# A nanobody at the strand edges of elongation factor 1-beta

A protein surface that mixes oily side chains with exposed backbone sets a binder two tasks. The hydrocarbon needs covering, while any polar group that loses its water needs a new hydrogen-bond partner. This site on archaeal elongation factor 1-beta posed both, with phenylalanines, isoleucines and glutamines displayed on strands and adjoining loops.

Target sequence: MANEVAVSMKIFLEDQGKMGETIAEISKIVKVNSHKTEDIGFGIKALKIIFLMPDGGGIDELEEKIATVPNVSQAQIEEVSRL

Starting nanobody: QVQLQESGGGLVQAGGSLRLSCAASGNSFSDQSMGWYRQAPGKEREFVAAIITGDVTYYADSVKGRFTISRDNAKNTVYLQMNSLKPEDTAVYYCASDTLDYWGQGTQVTVSS

Predicted complex (target, then binder):
């Protein structure tokens, strides 16, 4: 726990109706601690997740992996916090 | 106050192309999500395309692969490039901001067969 960080990430989806499936696929890559939606205009929602990972680098690689999940158009790290 | 003015509509044959522009007056809108709606006679206004902060784009299924939304922040202008137009694309096209409290007066697009 002293060696973990919380990463806040905004996920843009191709199909809003597949949000649950997309969360499940992301959960295979990272330990999703929480998730919510953000209204980004025009009836479109982004997925916001917080996940935990060891403090030792590799965030950019996880971002790239998450960006390759089907239905994910872009993933953006918003905040990294030590626990 | 922000005002939006659409232009670029007109009459075009099926298979043709048009480029719509949406110019904003006032302050920069580079941080705002902008988009296009359209409304055909007797139908509800429908979403066409949006460009979100960070240049992420969204399209209605009916226009994917044919329409492209873009912006030029230096000119406070959003564009909608419409290719492979079909008669079903006939509508008044409206530009809107992410608050949806602001949109223009519309520009008519008519696609003949």
């Amino acid at each position: 726990m002293a060696n973990e960080v919380a990463v806040s990430m905004k996920i843009f989806l191709e199909d809003q109706g597949k949000m649950g499936e997309t969360i499940a696929e992301i959960s295979k890559i990272v330990k999703v601690n929480s998730h919510k939606t953000e209204d980004i205009g025009f009836g479109i929602k982004a997925l916001k997740i917080i996940f935990l990972m060891p403090d030792g680098g590799g965030i950019d690689e996880l971002e790239e992996k998450i960006a390759t999940v089907p239905n994910v158009s872009q993933a953006q790290i918003e905040e990294v916090s030590r626990l | 106050q922000v005002q939006l003015q659409e232009s670029g509509g007109g009459l075009v044959q099926a298979g043709g192309s048009l480029r719509l522009s949406c110019a904003a007056s006032g302050n920069s809108f580079s941080d705002q999500s902008m988009g296009w709606y359209r409304q055909a006679p007797g139908k509800e206004r429908e979403f066409v395309a949006a460009i979100i902060t960070g240049d992420v784009t969204y399209y209605a299924d009916s226009v994917k692969g044919r329409f492209t939304i873009s912006r030029d922040n230096a000119k406070n202008t959003v564009y909608l490039q419409m290719n492979s137009l079909k008669p079903e694309d006939t509508a008044v096209y409206y530009c809107a901001s992410d608050t949806l409290d602001y949109w223009g007066q519309g520009t008519q697009v008519t696609v003949s067969s």

All structures and binding outcomes here were estimated by computation, and none was measured. Numbering runs sequentially along each chain and follows no antibody scheme. Residues belong to the binder unless assigned to the target.

At the start, S33, Y37, F47, A50 and D98 surrounded target F42, while CDR2 reached target F12, L13, I40, I44 and Q74. Each design was made from the best one so far, called the reference, and its edits were kept only if they improved predicted binding.

## CDR2 and the target strands

The first edit, G54P, replaced a CDR2 glycine that grazed target Q74. Predicted binding was stronger than that of the starting design, and this became the reference. The proline lightly touched target Q76, I52 gained contact with target F42, and F47 lost target I44. Proline restricts the backbone and may have steadied the loop.

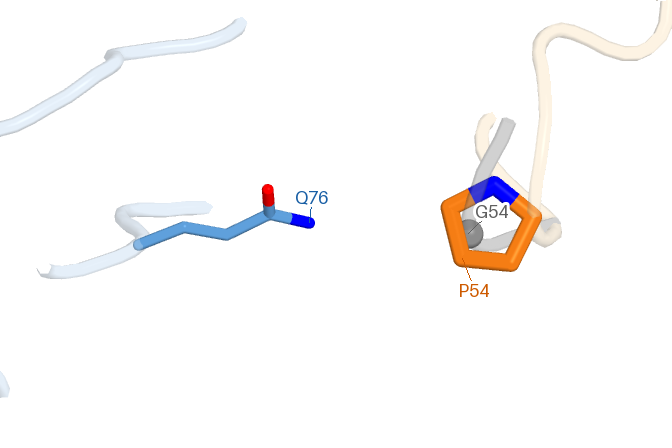
G54P is shown beside target Q76, with the old residue in gray, the new in orange and the target in blue. The close-ups each come from a single predicted structure, whose polar contacts are dashed; the text counts only contacts that most of the models share.

V56L/Y58F/D98E altered a valine lying against target F12, a tyrosine against target I40 and I44, and a CDR3 aspartate against target F42. With these edits, engagement was expected to be impaired. No reliable placement emerged, leaving it open whether the longer side chains or the missing hydroxyl mattered.

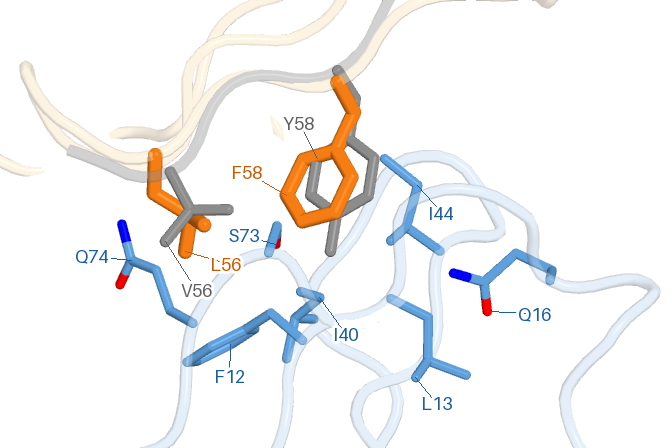
Y58F and V56L are shown with target F12, L13, I40, I44 and Q74.

D55R/Y58L/D98E changed the same tyrosine and aspartate and reversed the charge of D55, at the fringe of target Q74. This design was judged likely to bind far less avidly than the reference. Its position was uncertain, although leucine would plausibly cover the target isoleucines less fully than an aromatic ring.

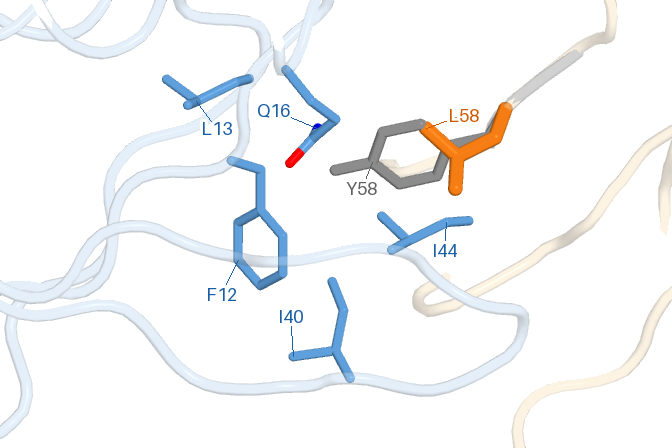
Y58L is laid onto the earlier pose near target F12, L13, I40 and I44.

I52Y exchanged an isoleucine resting on target I40 and F42 for a larger aromatic residue. The prediction was reduced binding. No dependable contacts could be assigned, but the ring may have been hard to accommodate in this version of the binder.

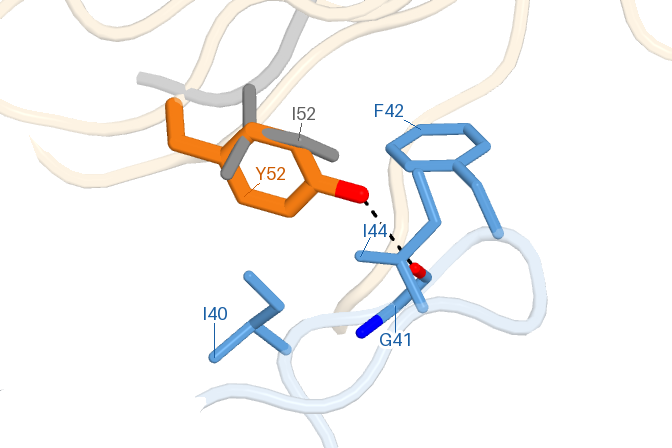
I52Y is shown with target I40, G41, F42 and I44.

## Around target F42

G35S/A50P/D98F enlarged a CDR1 glycine that skimmed target F42 and two residues that pressed against it. The design lost much of its predicted affinity. The complex was poorly defined; crowding around the target ring or strain from the proline could have been responsible.

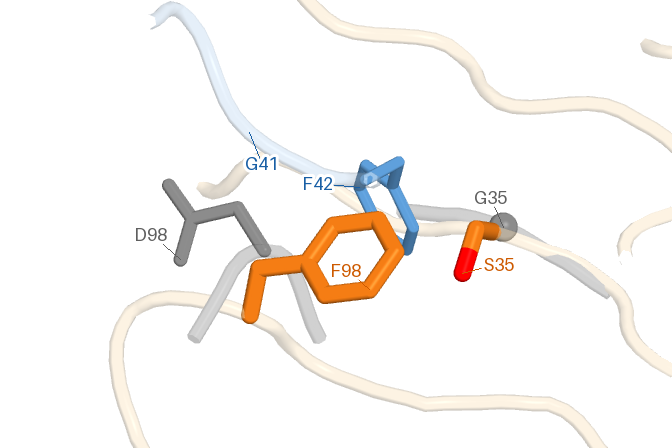
D98F and G35S are superimposed on the earlier pose beside target G41 and F42.

D98A removed the carboxylate from a residue touching target F42. Computed binding was on par with the reference, so the edit was not kept. Alanine still met the ring, suggesting that this contact did not need the charge.

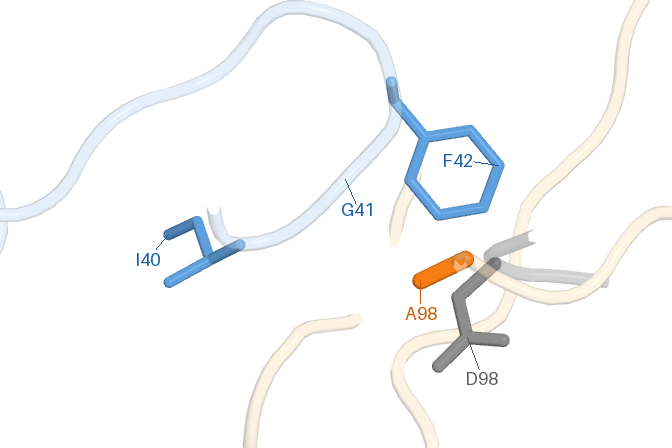
D98A is shown with target I40, G41 and F42.

M34I/I52Y/D98A combined two earlier edits with a change in CDR1. M34 had only brushed target F42, whereas I52 lay on target I40 and F42, and D98 on target F42. With all three edits, engagement was predicted to be enhanced, and the design became the reference.

Y52 now lay against target F12, I40, F42 and I44 and hydrogen-bonded to the backbone of target I40 and G41. The T53 backbone also bonded to target Q76, and D55 to target Q74. Tyrosine suits such an edge because its ring covers hydrocarbon while its hydroxyl can satisfy backbone groups. Yet I52Y alone had been unfavorable and D98A neutral, so any benefit from the tyrosine apparently depended on its company. M34I was never tried alone.

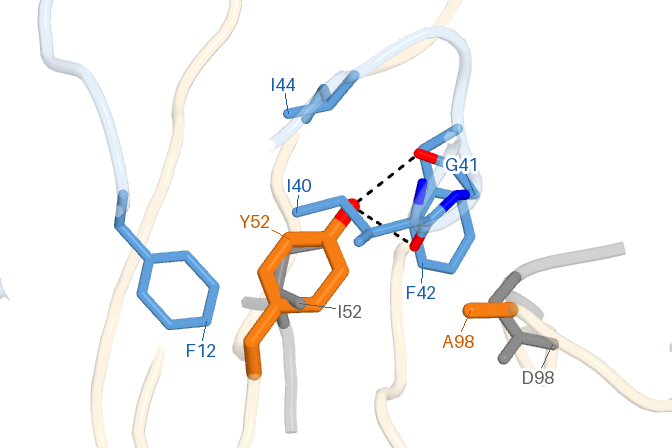
I52Y and D98A are shown with target F12, I40, G41, F42 and I44.

## The glutamine rim and the hydrophobic patch

T53I/P54A/S97I changed the threonine whose backbone bonded to target Q76, the proline bordering target Q74 and Q76, and a serine marginally touching target F42. The design was expected to bind far less avidly than the reference. It had no well-defined placement. Losing the proline may have loosened CDR2, though that edit was not isolated.

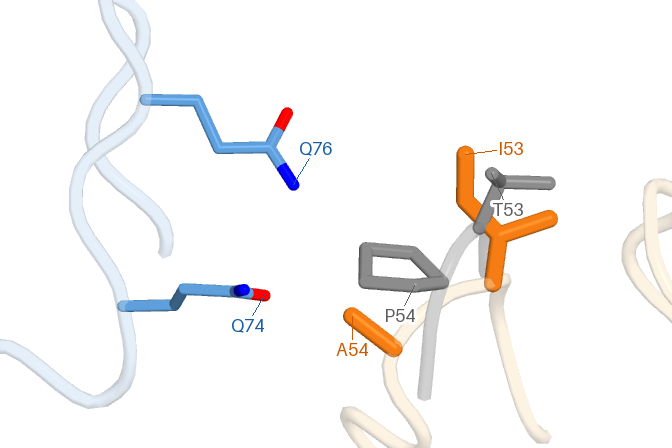
P54A and T53I are shown beside target Q74 and Q76.

G35E/P54L/V56I replaced the same proline, the glycine near target F42, and the valine contacting target F12 and Q74. The prediction was sharply reduced binding. The geometry remained unresolved, but a charge beside the target phenylalanine and a more flexible loop were both plausible costs.

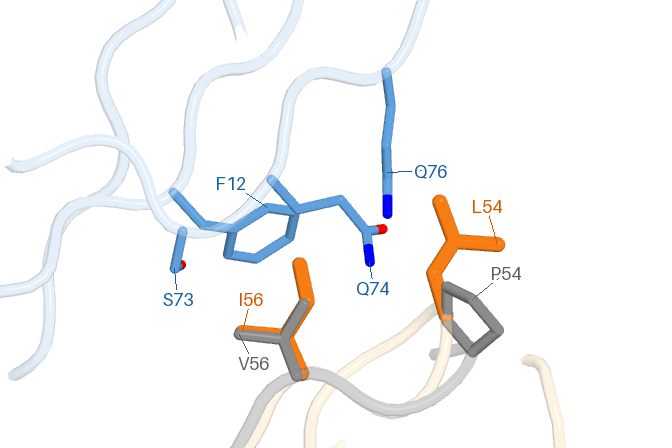
V56I and P54L are laid onto the earlier pose with target F12, S73, Q74 and Q76.

T53I/Y58L/A98F involved the backbone partner of target Q76, the alanine on target F42, and Y58, which in this reference touched target I44 and bonded to the backbone of target L13. Predicted affinity fell steeply. The new contacts were uncertain, but a leucine side chain cannot hydrogen-bond, and phenylalanine may have crowded the target ring.

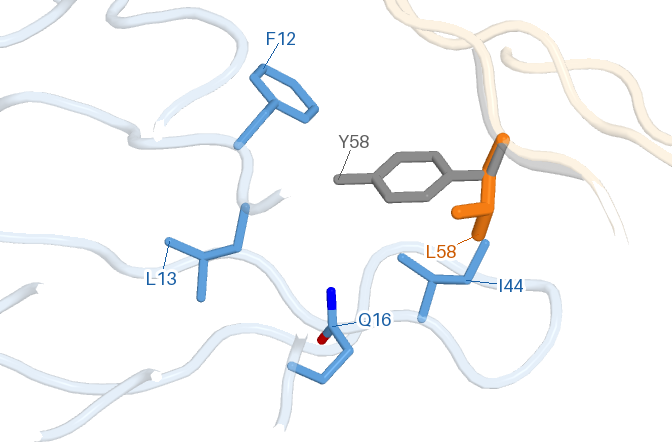
Y58L is overlaid on the earlier pose with target F12, L13, Q16 and I44.

G35W/A96W/A98T placed tryptophans at two small residues that skirted target F42, and threonine at an alanine directly against it. Modelled binding was far weaker than that of the reference. No convincing arrangement was found, perhaps because the added bulk filled space that the target needed.

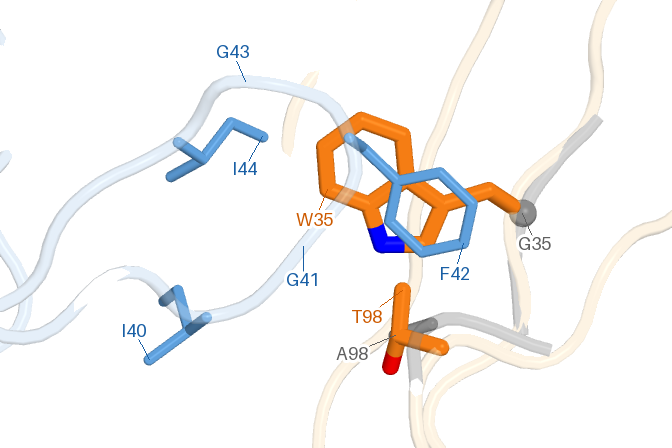
A98T and G35W are laid onto the earlier pose beside target I40 through I44.

## Backbone partners and the flanking loops

Y52F/Y58H/S97Q changed both tyrosines that bonded to target backbone, Y52 at target I40 and G41 and Y58 at target L13, along with the serine near target F42. With these edits, engagement was predicted to be impaired.

F52 still covered target I40, F42 and I44, H58 touched target I44, and F47 regained that residue. However, the tyrosines' hydrogen bonds disappeared, as did those to target Q74 and Q76 and the contact between position 52 and target F12. Since much of the packing survived, the lost polar pairing was a likely cause.

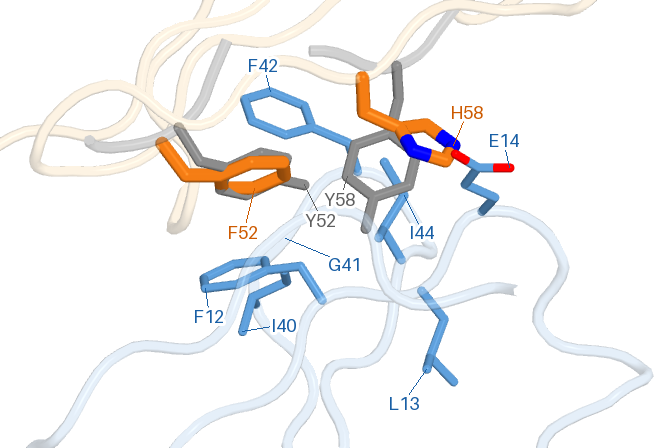
Y52F and Y58H are shown with target F12, L13, I40, G41, F42 and I44.

V56F/Y58E/A98K enlarged the valine on target F12 and Q74 and put charges at positions contacting target L13, I44 and F42. The design was judged likely to bind far less avidly than the reference. It could not be placed reliably. Stripping water from charged groups beside hydrocarbon is costly and may have contributed.

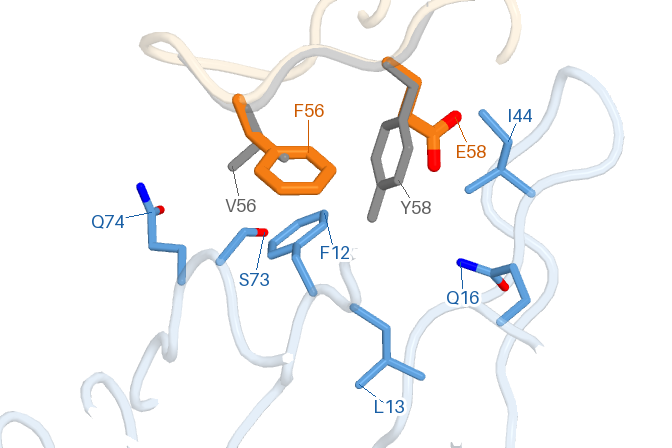
V56F and Y58E are superimposed on the earlier pose with target F12, L13, I44 and Q74.

D31E/S33D/T99S altered CDR1 and CDR3. S33 by then only grazed target F42, and the other two had no persistent target contact. The prediction was enhanced binding, and the design became the reference. The contacts were essentially unchanged and did not explain the gain.

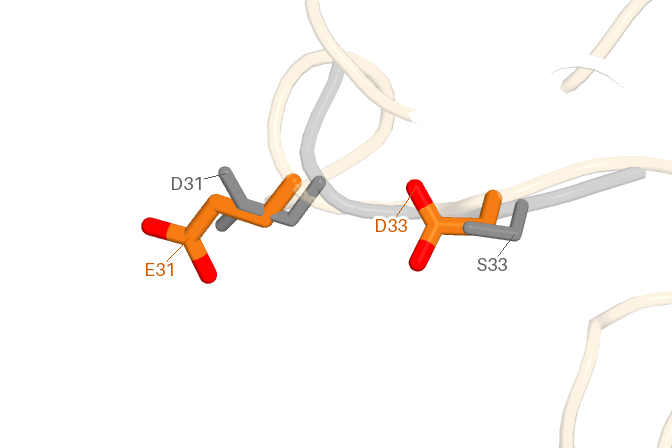
S33D and D31E are shown with no target residue near enough to draw.

Y52T/Y58S/L100Y shortened both backbone-bonding tyrosines and enlarged a CDR3 leucine resting on target F42. The design lost a great deal of predicted affinity. Its orientation was unclear. Threonine and serine retain hydroxyls, but probably lacked the reach and covering surface of tyrosine.

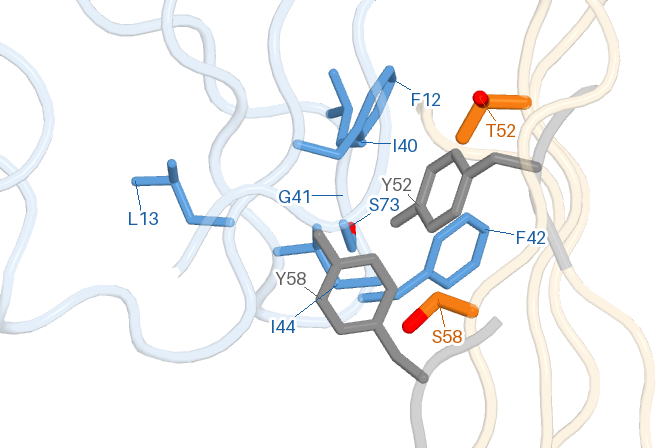
Y52T and Y58S are shown with target F12, L13, I40, G41, F42 and I44.

## The target segment from I40 to I44 and its surroundings

A50Y put a large ring in place of a methyl group touching target F42. Computed binding was far weaker than that of the reference. Y50 contacted target I40, G41, F42 and I44 and bonded to the backbone of target I40. Meanwhile Y52 lost its backbone bonds and its contact with target F42, bonding to target K10 instead. The new tyrosine seemed to compete with Y52 for the same edge, showing how a residue rich in contacts can displace a useful neighbor.

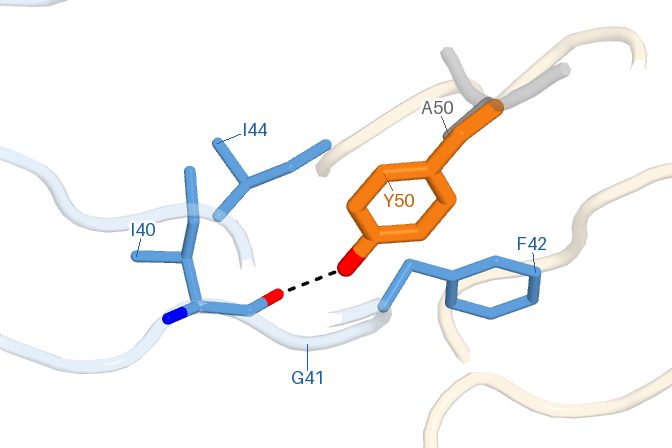
A50Y is shown with target I40, G41, F42 and I44.

D33E/Y52M/Y58L lengthened the aspartate bordering target F42 and replaced the tyrosines bonded to target I40, G41 and L13. With these edits, engagement was expected to be severely impaired. No trustworthy geometry resulted, but methionine and leucine have no hydroxyl and could have left the target backbone unsatisfied.

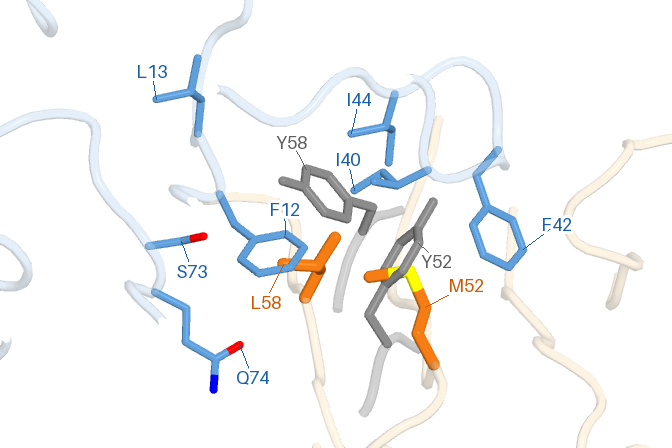
Y52M and Y58L are shown with target F12, L13, I40, F42 and I44.

D33S/I34V/Y58L changed two CDR1 residues in glancing contact with target F42 and the tyrosine at target L13 and I44. The design was predicted to bind far less avidly than the reference. Its contacts could not be established. Because Y52 remained, that tyrosine alone appeared insufficient to hold the interface.

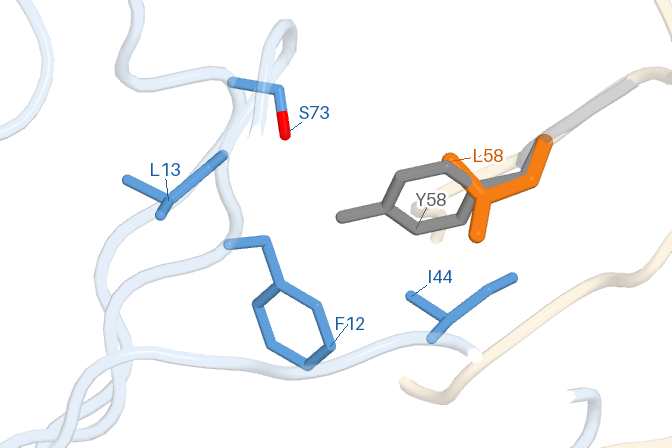
Y58L is laid onto the earlier pose beside target F12, L13, I44 and S73.

Q32L/T53V/L100G replaced a glutamine without lasting target contact, the threonine bonded to target Q76, and the leucine on target F42. The prediction was enhanced binding, and the edits were kept. V53 preserved the hydrogen bond, which ran through its backbone. G100 made no steady contact, Y52 lost target F42, and F47 regained target I44. These shifts did not clearly account for the improvement.

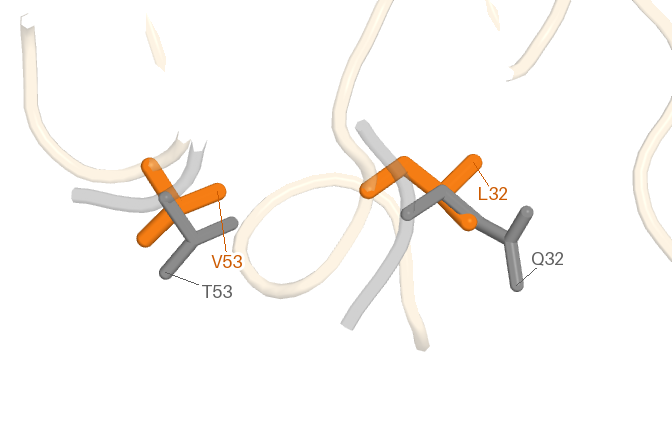
T53V and Q32L are shown with no target residue close enough to draw.

## The whole interface

That design was the best overall, carrying D31E/Q32L/S33D/M34I/I52Y/T53V/G54P/D98A/T99S/L100G. Its predicted binding was far stronger than at the start, although confidence in the modelled interface was only moderate.

Final nanobody: QVQLQESGGGLVQAGGSLRLSCAASGNSFSELDIGWYRQAPGKEREFVAAIYVPDVTYYADSVKGRFTISRDNAKNTVYLQMNSLKPEDTAVYYCASASGDYWGQGTQVTVSS

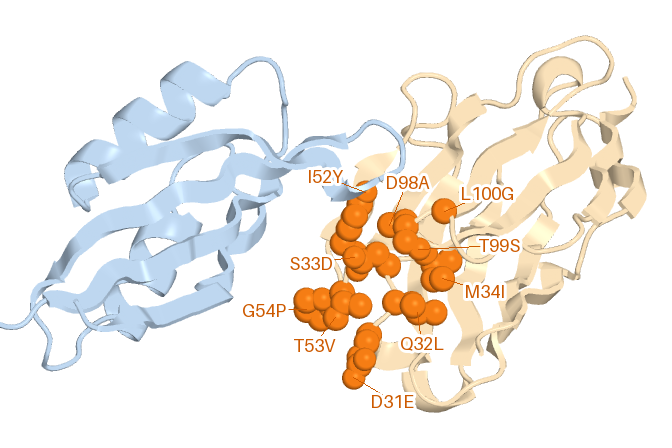
The final complex is shown with the target in pale blue, the binder in pale orange and the side chains that differ from the start as orange spheres.

The predictions favored a roomy hydrophobic seat for target F42, formed by aromatic Y37 and F47 and small A50 and A98. Along the target strands they favored tyrosines at 52 and 58, each combining a covering ring with hydrogen bonding to backbone. Y52 was favorable only in combination, and every replacement of Y58 fared worse, though always alongside other edits. At the rim, the preferred design had V56 against target F12, D55 and the backbone of residue 53 paired with target Q74 and Q76, and proline at 54.

The clearest thing to avoid was a large ring at 50. Designs with several edits also argued, less directly, against enlarging G35 or V56, placing bulky or long charged side chains at 98, and giving up P54 or either of those tyrosines once in place.